User: The target is a 6-pyruvoyl tetrahydropterin synthase family protein from Clavibacter michiganensis.

Target sequence: MLNEQKYAISLVLTLTFHAAHVLEWHPGKCSRLHGHTYKIDVTVEGPLNANGVIADFDVLSPWLYQLLIEPLDHTLLNDLIPNPTAEHIGLHIMSEVEKHELPVTCIRLWETPETSVLVTRN

Starting nanobody, numbered sequentially along the chain: QVQLVESGGGLVQPGGSLRLSCVASGFIVPFYAINWFRQAPGKEREFVAGVEAYDGSAYYADSVKGRFTVSRDDAKNTVYLQMNSLKPEDTGVYYCKRDKTRYIPDLWGQGTQVTVSS

Here is the predicted structure of the unmutated complex.
Amino acid sequence: MLNEQKYAISLVLTLTFHAAHVLEWHPGKCSRLHGHTYKIDVTVEGPLNANGVIADFDVLSPWLYQLLIEPLDHTLLNDLIPNPTAEHIGLHIMSEVEKHELPVTCIRLWETPETSVLVTRN
Amino acid sequence: QVQLVESGGGLVQPGGSLRLSCVASGFIVPFYAINWFRQAPGKEREFVAGVEAYDGSAYYADSVKGRFTVSRDDAKNTVYLQMNSLKPEDTGVYYCKRDKTRYIPDLWGQGTQVTVSS
């Protein structure tokens, strides 16, 4: 029956940006100016449309980039985000999601290929 | 403030035309499906036409196909309903609606009156 959902479905889009930051309190080299290629997974919720998709990726990705990523790309994050740890960067992005009332439920931010911060909407 | 505001209603003769506007504040229209509904006195709201999120594909109730056109202007954060060949049956209050998601509730505009006099 169409009224009984057996599964939840979401679209996950991966975007990247390059930015620098300084963690002045850090006892190691992170207290020096340094940069990362950040990878961010953006989870978008919505019903399937008549064509069986939540959204066309080619339509959705540029809008998410312009709203969430472009303001951070090629910047010094300290100018935008106090104490820009991966956790604070992730929280900042989720706050922009909420400010723009976007249908985004989850943000995963990768500072390195091995480590990430997950921010979920409650 | 998150809101939808309709305008462009009025009194028109049968066979005439009107263009309704639905202006959004506090959110970005292309991320949502935006639907037009209408309500005649004593009746429930009925679907008229809508535009899909993202690609902006239009869809219509059978009663208005070929006479009404919905469109979206992303730069103005506005959805339009062009109504041609109006009939007395089209009379009612026209509302625009942003459909809910799991975390974001339905949003309705205040409505704009369309009257097609016989």

Expert: All structures and binding outcomes here come from computational predictions of the complex, not from measurements.

User: For the first trial, would ordering Y32D+Y54F+Y103R give me a better binder than I have now?

Expert: No, a worse one is predicted. These substitutions replace a tyrosine in each of the binder's three CDR loops. Neither the starting design nor the variant docks reliably, so contacts cannot explain the decline.

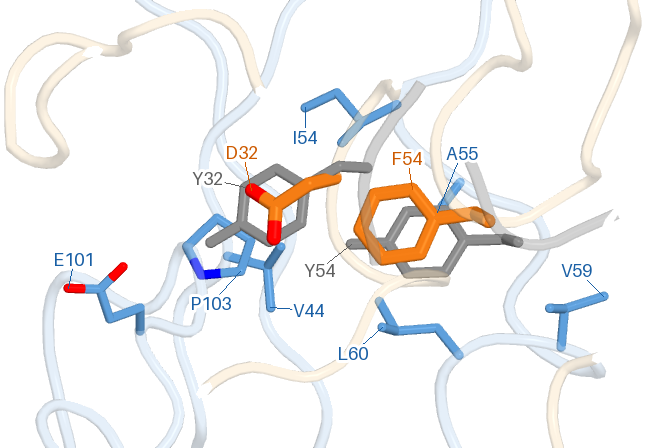
Binder substitutions Y54F and Y32D are shown with target V44, I54, L60, E101 and P103, with old side chains gray, new ones orange and target residues blue. The close-ups each come from a single predicted structure, whose polar contacts are dashed; a bond that most other predictions lack is treated as absent in the text.

User: Is binding better after I28S+F31M, or not?

Expert: Not better; it is predicted to be worse. CDR1 gives up a branched hydrophobic side chain and an aromatic ring, but with the binder's position still uncertain, I cannot tie that to any contact.

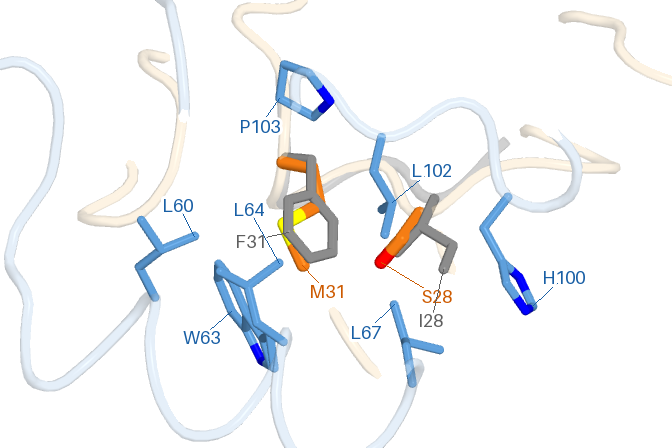
Binder substitutions F31M and I28S appear with target L60, W63, L64, L67 and L102.

User: Rate G26D+Y32Q as positive, negative, or null for affinity.

Expert: Null, most likely, as the predictions are about level. Adding an acid and an amide to CDR1 leaves the binding mode unresolved, and the starting sequence remains the best design so far.

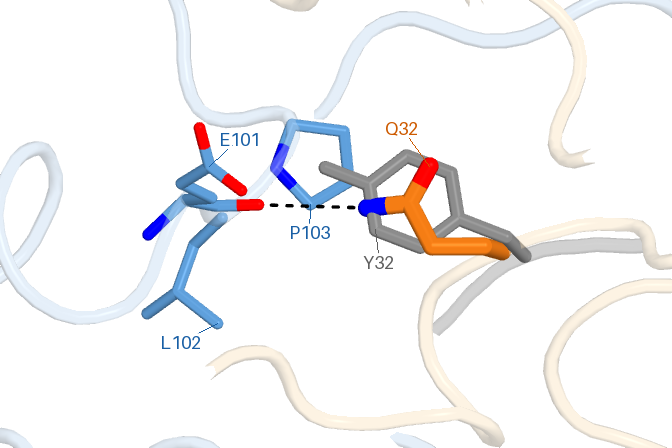
Binder substitution Y32Q is drawn beside target E101, L102 and P103.

User: Would Y32R+R98K+Y103A disrupt binding to the target?

Expert: Yes, predicted binding weakens. The binder loses aromatic rings in CDR1 and CDR3 and swaps one basic CDR3 residue for another. Again, there is no dependable complex from which to read a cause.

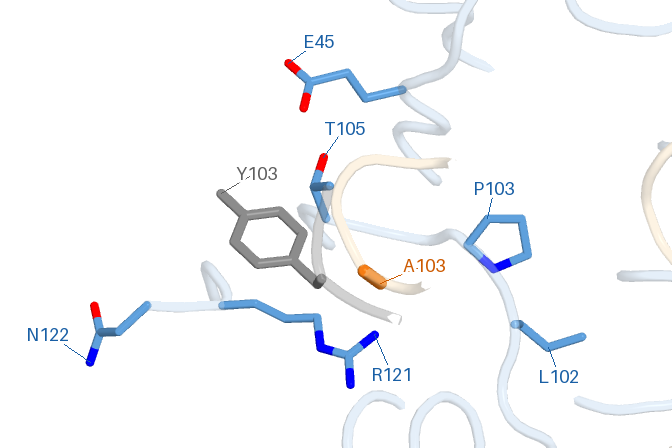
Binder substitution Y103A is shown with target E45, P103, T105 and R121.

User: Would I get a better binder by ordering I28P+E52R?

Expert: Yes, a far better one in the predictions, and it becomes the best design so far. The binder now settles into a definite pose, with P28 in CDR1 against target W63 and L102. Proline restricts the backbone and offers a nonpolar ring, which may suit that hydrophobic patch. R52 in CDR2 reverses a charge but finds no lasting partner on the target. Since they arrive together, neither can take sole credit.

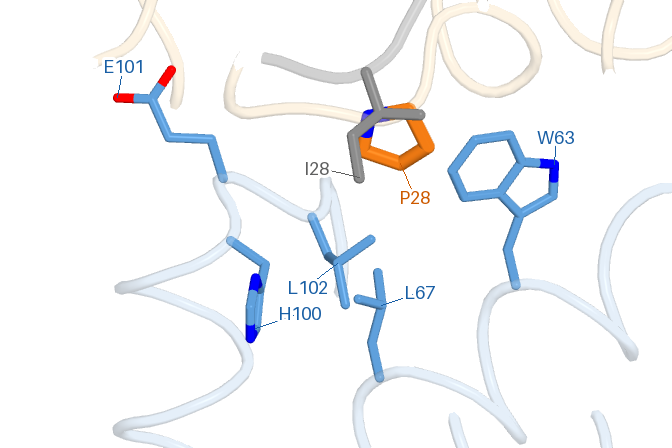
Binder substitution I28P appears with target W63, L67 and L102.

User: Building on that, does Y32H+Y54F+A58P improve binding, or not?

Expert: It does, according to the predictions, and all three carry forward. In CDR1, H32 keeps the tyrosine's hydrogen bond to the backbone of target E101 but no longer touches target P103. In CDR2, F54 lacks the hydroxyl that bonded to the backbone of target E45, yet stays on target I54, A55 and L60 and adds V44. Binder P58 has no steady contact, like the alanine before it. Elsewhere, binder P28 gains target L67 while binder T101 leaves target P103. Improved hydrophobic packing is a plausible reason, though the individual contributions are unresolved.

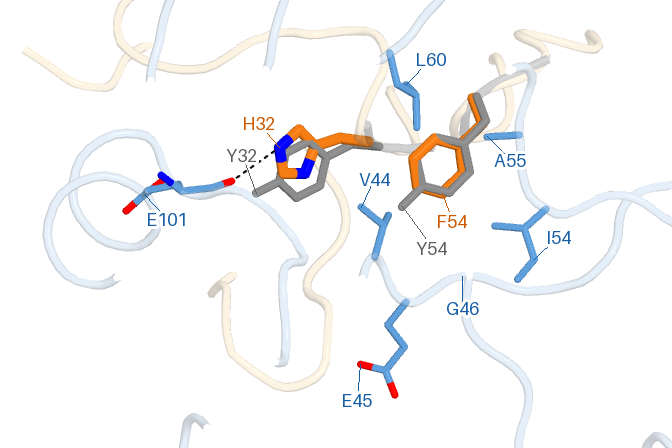
Binder substitutions Y54F and Y32H are drawn with target V44, E45, I54, A55, L60 and E101.

User: Is H32Y+R102S positive, negative, or null for affinity?

Expert: Negative, most likely, going by the models. Binder Y32 keeps the bond to the target E101 backbone and regains target P103. In CDR3, S102 hydrogen-bonds to target E45 but cannot make the arginine's salt bridge. Binder P28, N77 and I104 also lose target L67, W63 and P103, respectively. Either the missing charge pair or the thinner packing could be responsible.

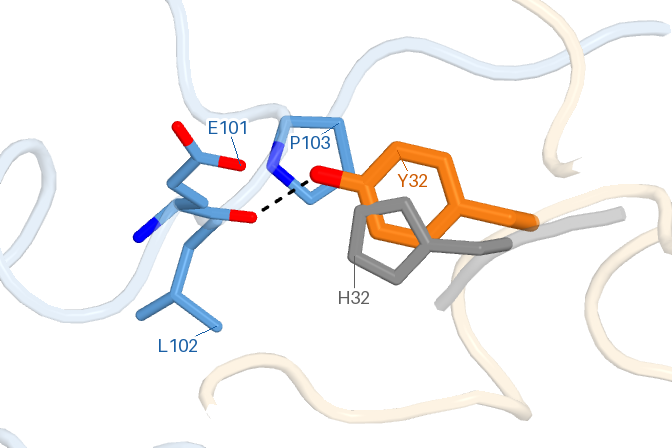
Binder substitution H32Y is shown beside target E101, L102 and P103.

User: Would H32Y+K100R disrupt binding?

Expert: Yes, predicted binding is far worse. Binder Y32 makes the same contacts as in the previous trial, and position 100 in CDR3 has no steady partner as either lysine or arginine. Binder P28 and N77 again lose target L67 and W63, and binder I104 loses target L102. The recurring losses suggest that the larger ring at 32 disturbs nearby packing, but H32Y is not tested alone.

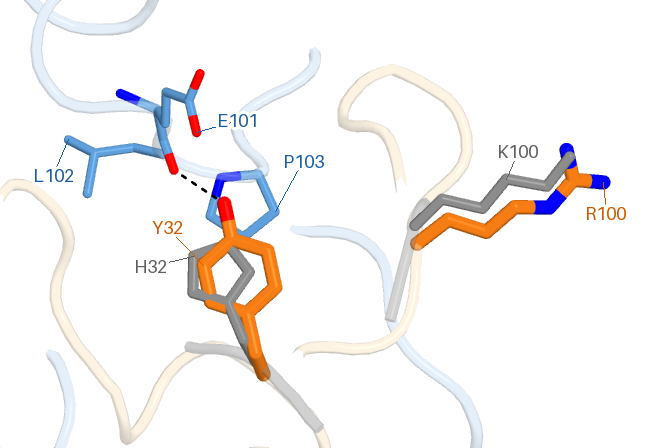
Binder substitutions H32Y and K100R are shown with target E101, L102 and P103.

User: Would ordering F31Y give me a better binder?

Expert: No, a far worse one is expected. F31 in CDR1 nestles among target L60, W63, L64, L102 and P103, whereas the tyrosine variant has no reliable pose. The only addition is a hydroxyl, so this hydrophobic pocket probably lacks either room or a hydrogen-bonding partner for it.

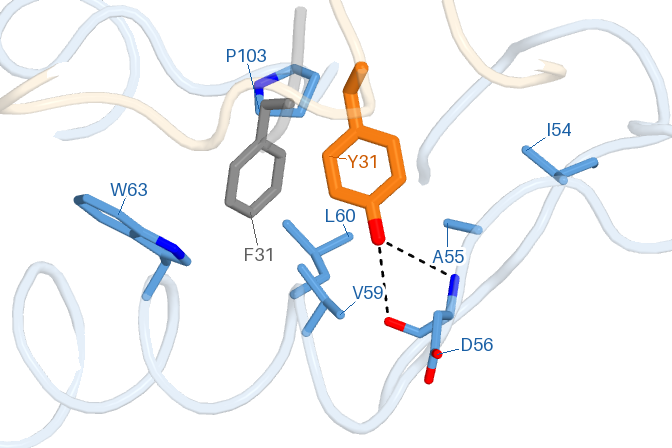
Binder substitution F31Y appears with target V59, L60, W63 and P103.

User: Is binding better after H32R, or not?

Expert: Not better; the prediction is far worse. Binder H32 hydrogen-bonds to the backbone of target E101, and with arginine the complex is no longer well defined. A positive charge near a glutamate may look attractive, but the bond here is to the backbone. Histidine and tyrosine both make it, suggesting that a polar ring fits where a long, flexible cation does not.

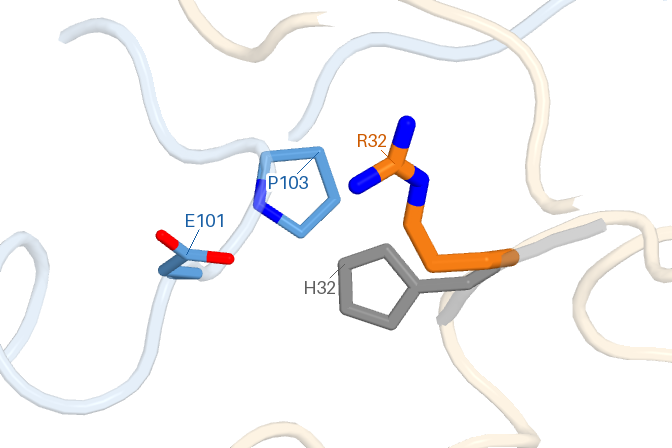
Binder substitution H32R is drawn beside target E101 and P103.

User: Rate P30I+F54Y as positive, negative, or null for affinity.

Expert: Positive, most likely; the predictions make it the best design so far. In CDR1, P30 touches only target W63, while I30 also reaches target L60. Binder Y54 retains the packing on target V44, I54, A55 and L60 and restores the hydrogen bond to the target E45 backbone. Either gain could outweigh the contact lost between binder N77 and target W63. This also cautions against crediting Y54F for the earlier improvement.

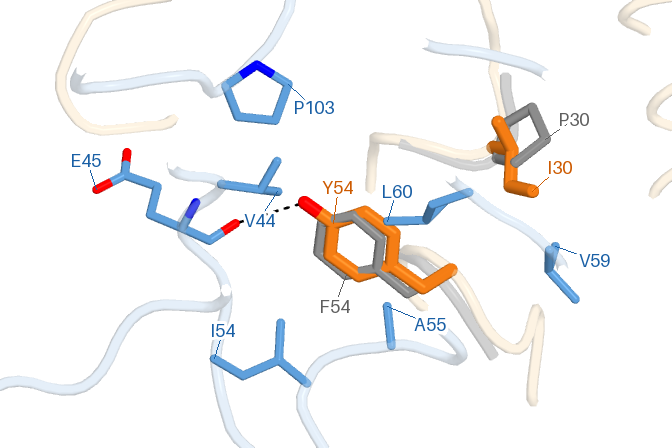
Binder substitutions F54Y and P30I are shown with target V44, E45, I54, A55 and L60.

User: Would R98H+R102K disrupt binding to the target?

Expert: Yes, severely, in the models. These CDR3 arginines form salt bridges, R98 with target E101 and R102 with target E45. Binder H98 has no stable partner, and K102 instead uses its backbone to bond to target E101. The pose shifts: binder Y54 picks up target G46, P47 and P103, but binder I30 and F31 leave target W63, and binder V2 leaves target E101. The bridges may help hold the binder in register, and keeping a positive charge at 102 is not enough in this pairing.

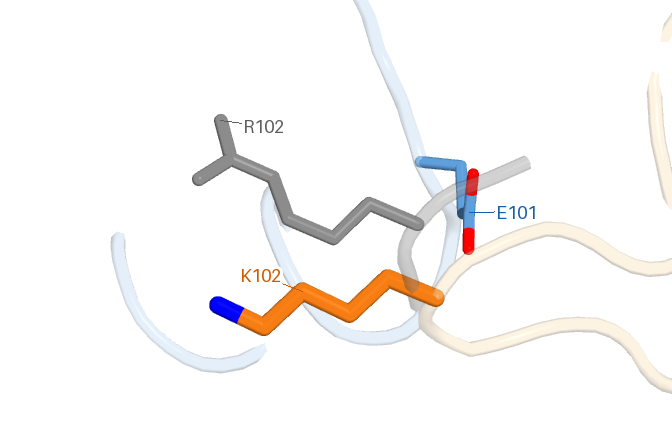
Binder substitution R102K appears beside target E101, with the earlier binder laid onto the variant's pose.

User: Would ordering I30F get me a better binder than the best design so far?

Expert: Yes, a better binder is predicted, so F30 carries forward. It keeps the isoleucine's contacts with target L60 and W63 and extends to V59. Binder F31 also gains target L67, and framework residue D74 now touches target W63. This substitution stands alone, and the likely explanation is that a broad ring covers more of this nonpolar helical surface than isoleucine or proline can.

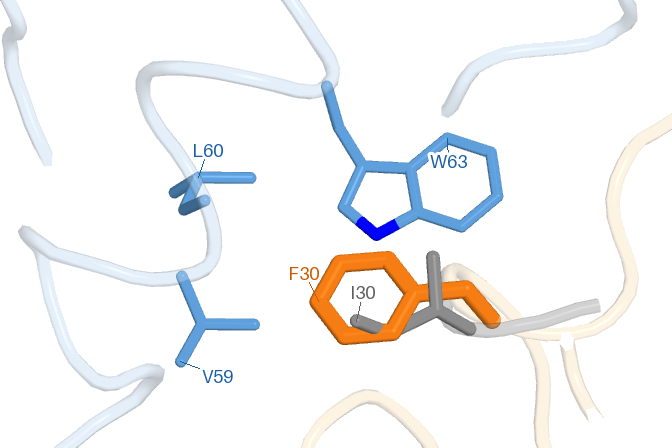
Binder substitution I30F is drawn with target V59, L60 and W63.

User: After T101R+Y103D, is binding better, or not?

Expert: Not better; modelled binding is much worse. In CDR3, T101 only grazes target E45, while Y103 lies against target T105 and R121 and hydrogen-bonds to the R121 backbone. The variant has no dependable pose. Aspartate could in principle pair with an arginine, but it lacks tyrosine's reach and flat surface. The bulky new arginine at binder position 101 may also contribute.

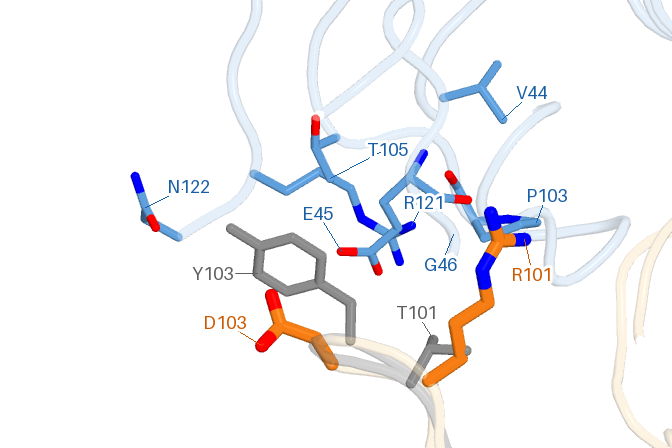
Binder substitutions Y103D and T101R are laid onto the earlier design's pose, with target E45, P103, T105 and R121.

User: How does F30I+R52K rate for affinity: positive, negative, or null?

Expert: Negative, most likely, on these predictions. Binder I30 holds only target W63, giving up V59 and L60. The contacts of binder F31 with target L67 and binder D74 with target W63 disappear too. Binder position 52 makes no persistent contact either way. Since this undoes the gains seen with I30F alone, the missing ring is the likelier cause.

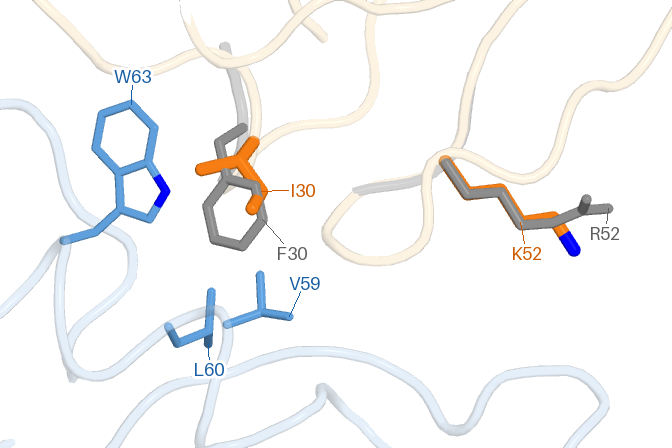
Binder substitutions F30I and R52K are shown with target V59, L60 and W63.

User: Would F27I+F31I+R102L disrupt binding?

Expert: Yes, predicted binding falls sharply, and the variant cannot be placed reliably. In CDR1, F27 only brushes target H100 and E101, but F31 fills the pocket of target L60, W63, L64, L67, L102 and P103. Leucine at binder position 102 cannot form a salt bridge with target E45. Shrinking the pocket residue and removing that charge are both plausible causes, and this trial cannot separate them.

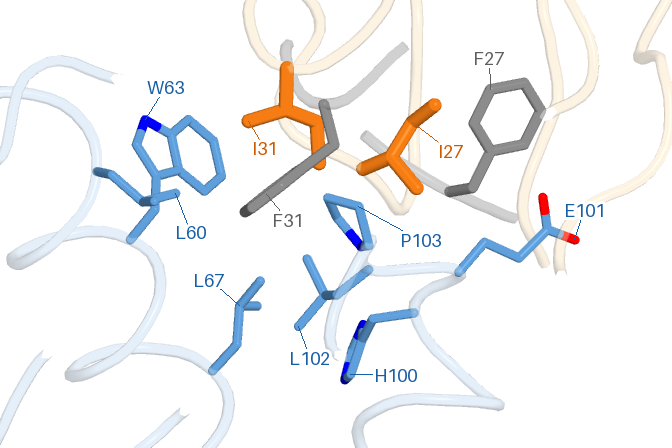
Binder substitutions F31I and F27I appear with target L60, W63, L67, H100 and E101.

User: Would ordering P28R+F31I+Y103S give me a better binder?

Expert: No, a far worse one is predicted. Binder R28 keeps target W63 but loses L102. Binder I31 retains target W63, L102 and P103 but misses L60, L64 and L67. Binder S103 still touches target R121, but loses that backbone bond and target T105, bonding to target E45 instead. Binder F30 loses target L60, and binder Y54 loses target V44 and its bond to target E45. New contacts from binder F27 to target E101 and binder T101 to target E45 apparently cannot compensate for so much lost packing.

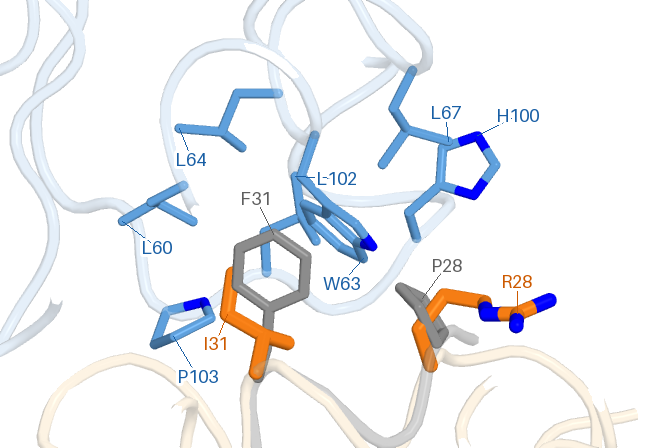
Binder substitutions F31I and P28R are drawn with target L60, W63, L64, L67 and L102.

User: Is binding better after D55Y, or not?

Expert: Not better; it is computed to be far worse. D55 in CDR2 hydrogen-bonds to target N49, and tyrosine there leaves the binder without a trustworthy pose. This spot seems to suit a short polar side chain, though the lost bond, lost charge and added bulk could each matter.

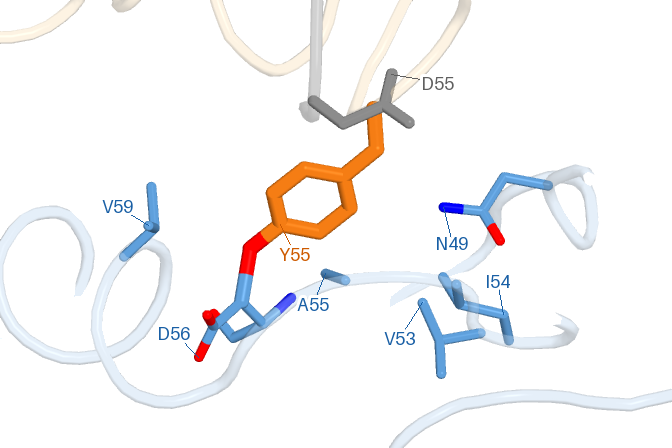
Binder substitution D55Y is shown with target N49, V53, I54 and D56.

User: Which design is best overall, and what does this target want from a binder?

Expert: The best carries I28P+P30F+Y32H+E52R+A58P, with position 54 back at its original tyrosine. It is predicted to bind far better than the start, through a confidently modelled interface.

Final sequence: QVQLVESGGGLVQPGGSLRLSCVASGFPVFFHAINWFRQAPGKEREFVAGVRAYDGSPYYADSVKGRFTVSRDDAKNTVYLQMNSLKPEDTGVYYCKRDKTRYIPDLWGQGTQVTVSS

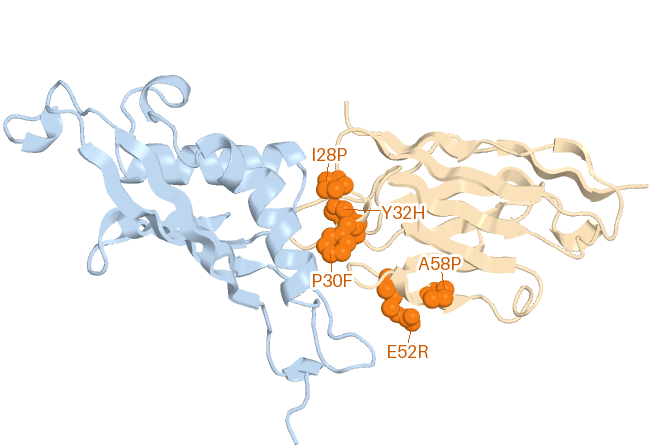
The whole final complex shows the target in pale blue, the binder in pale orange and side chains that differ from the start as orange spheres.

The predictions favor a nonpolar CDR1 surface over the target's helical patch around W63. That means phenylalanine at binder position 31 to fill the pocket, another at 30 to cover target V59, L60 and W63, and proline at 28 against target W63 and L102. Binder I104 adds packing on target E101, L102 and P103.

Around that core, they favor specific polar partners: binder H32 for the target E101 backbone, binder D55 for target N49, and binder R98 and R102 for salt bridges with target E101 and E45. Binder Y54 and Y103 each combine packing with a hydrogen bond, to the backbones of target E45 and R121, respectively, although phenylalanine is tolerated at 54. Binder R52 and P58 come along with improvements, but their own value is unestablished.

The clearest things to avoid are a hydroxyl on the ring at binder position 31, arginine at 32 and tyrosine at 55, each of which sharply lowers predicted binding by itself. The models also disfavor shrinking the rings at binder positions 30, 31 and 103 or replacing the salt-bridging arginines, though much of that evidence comes from combined substitutions.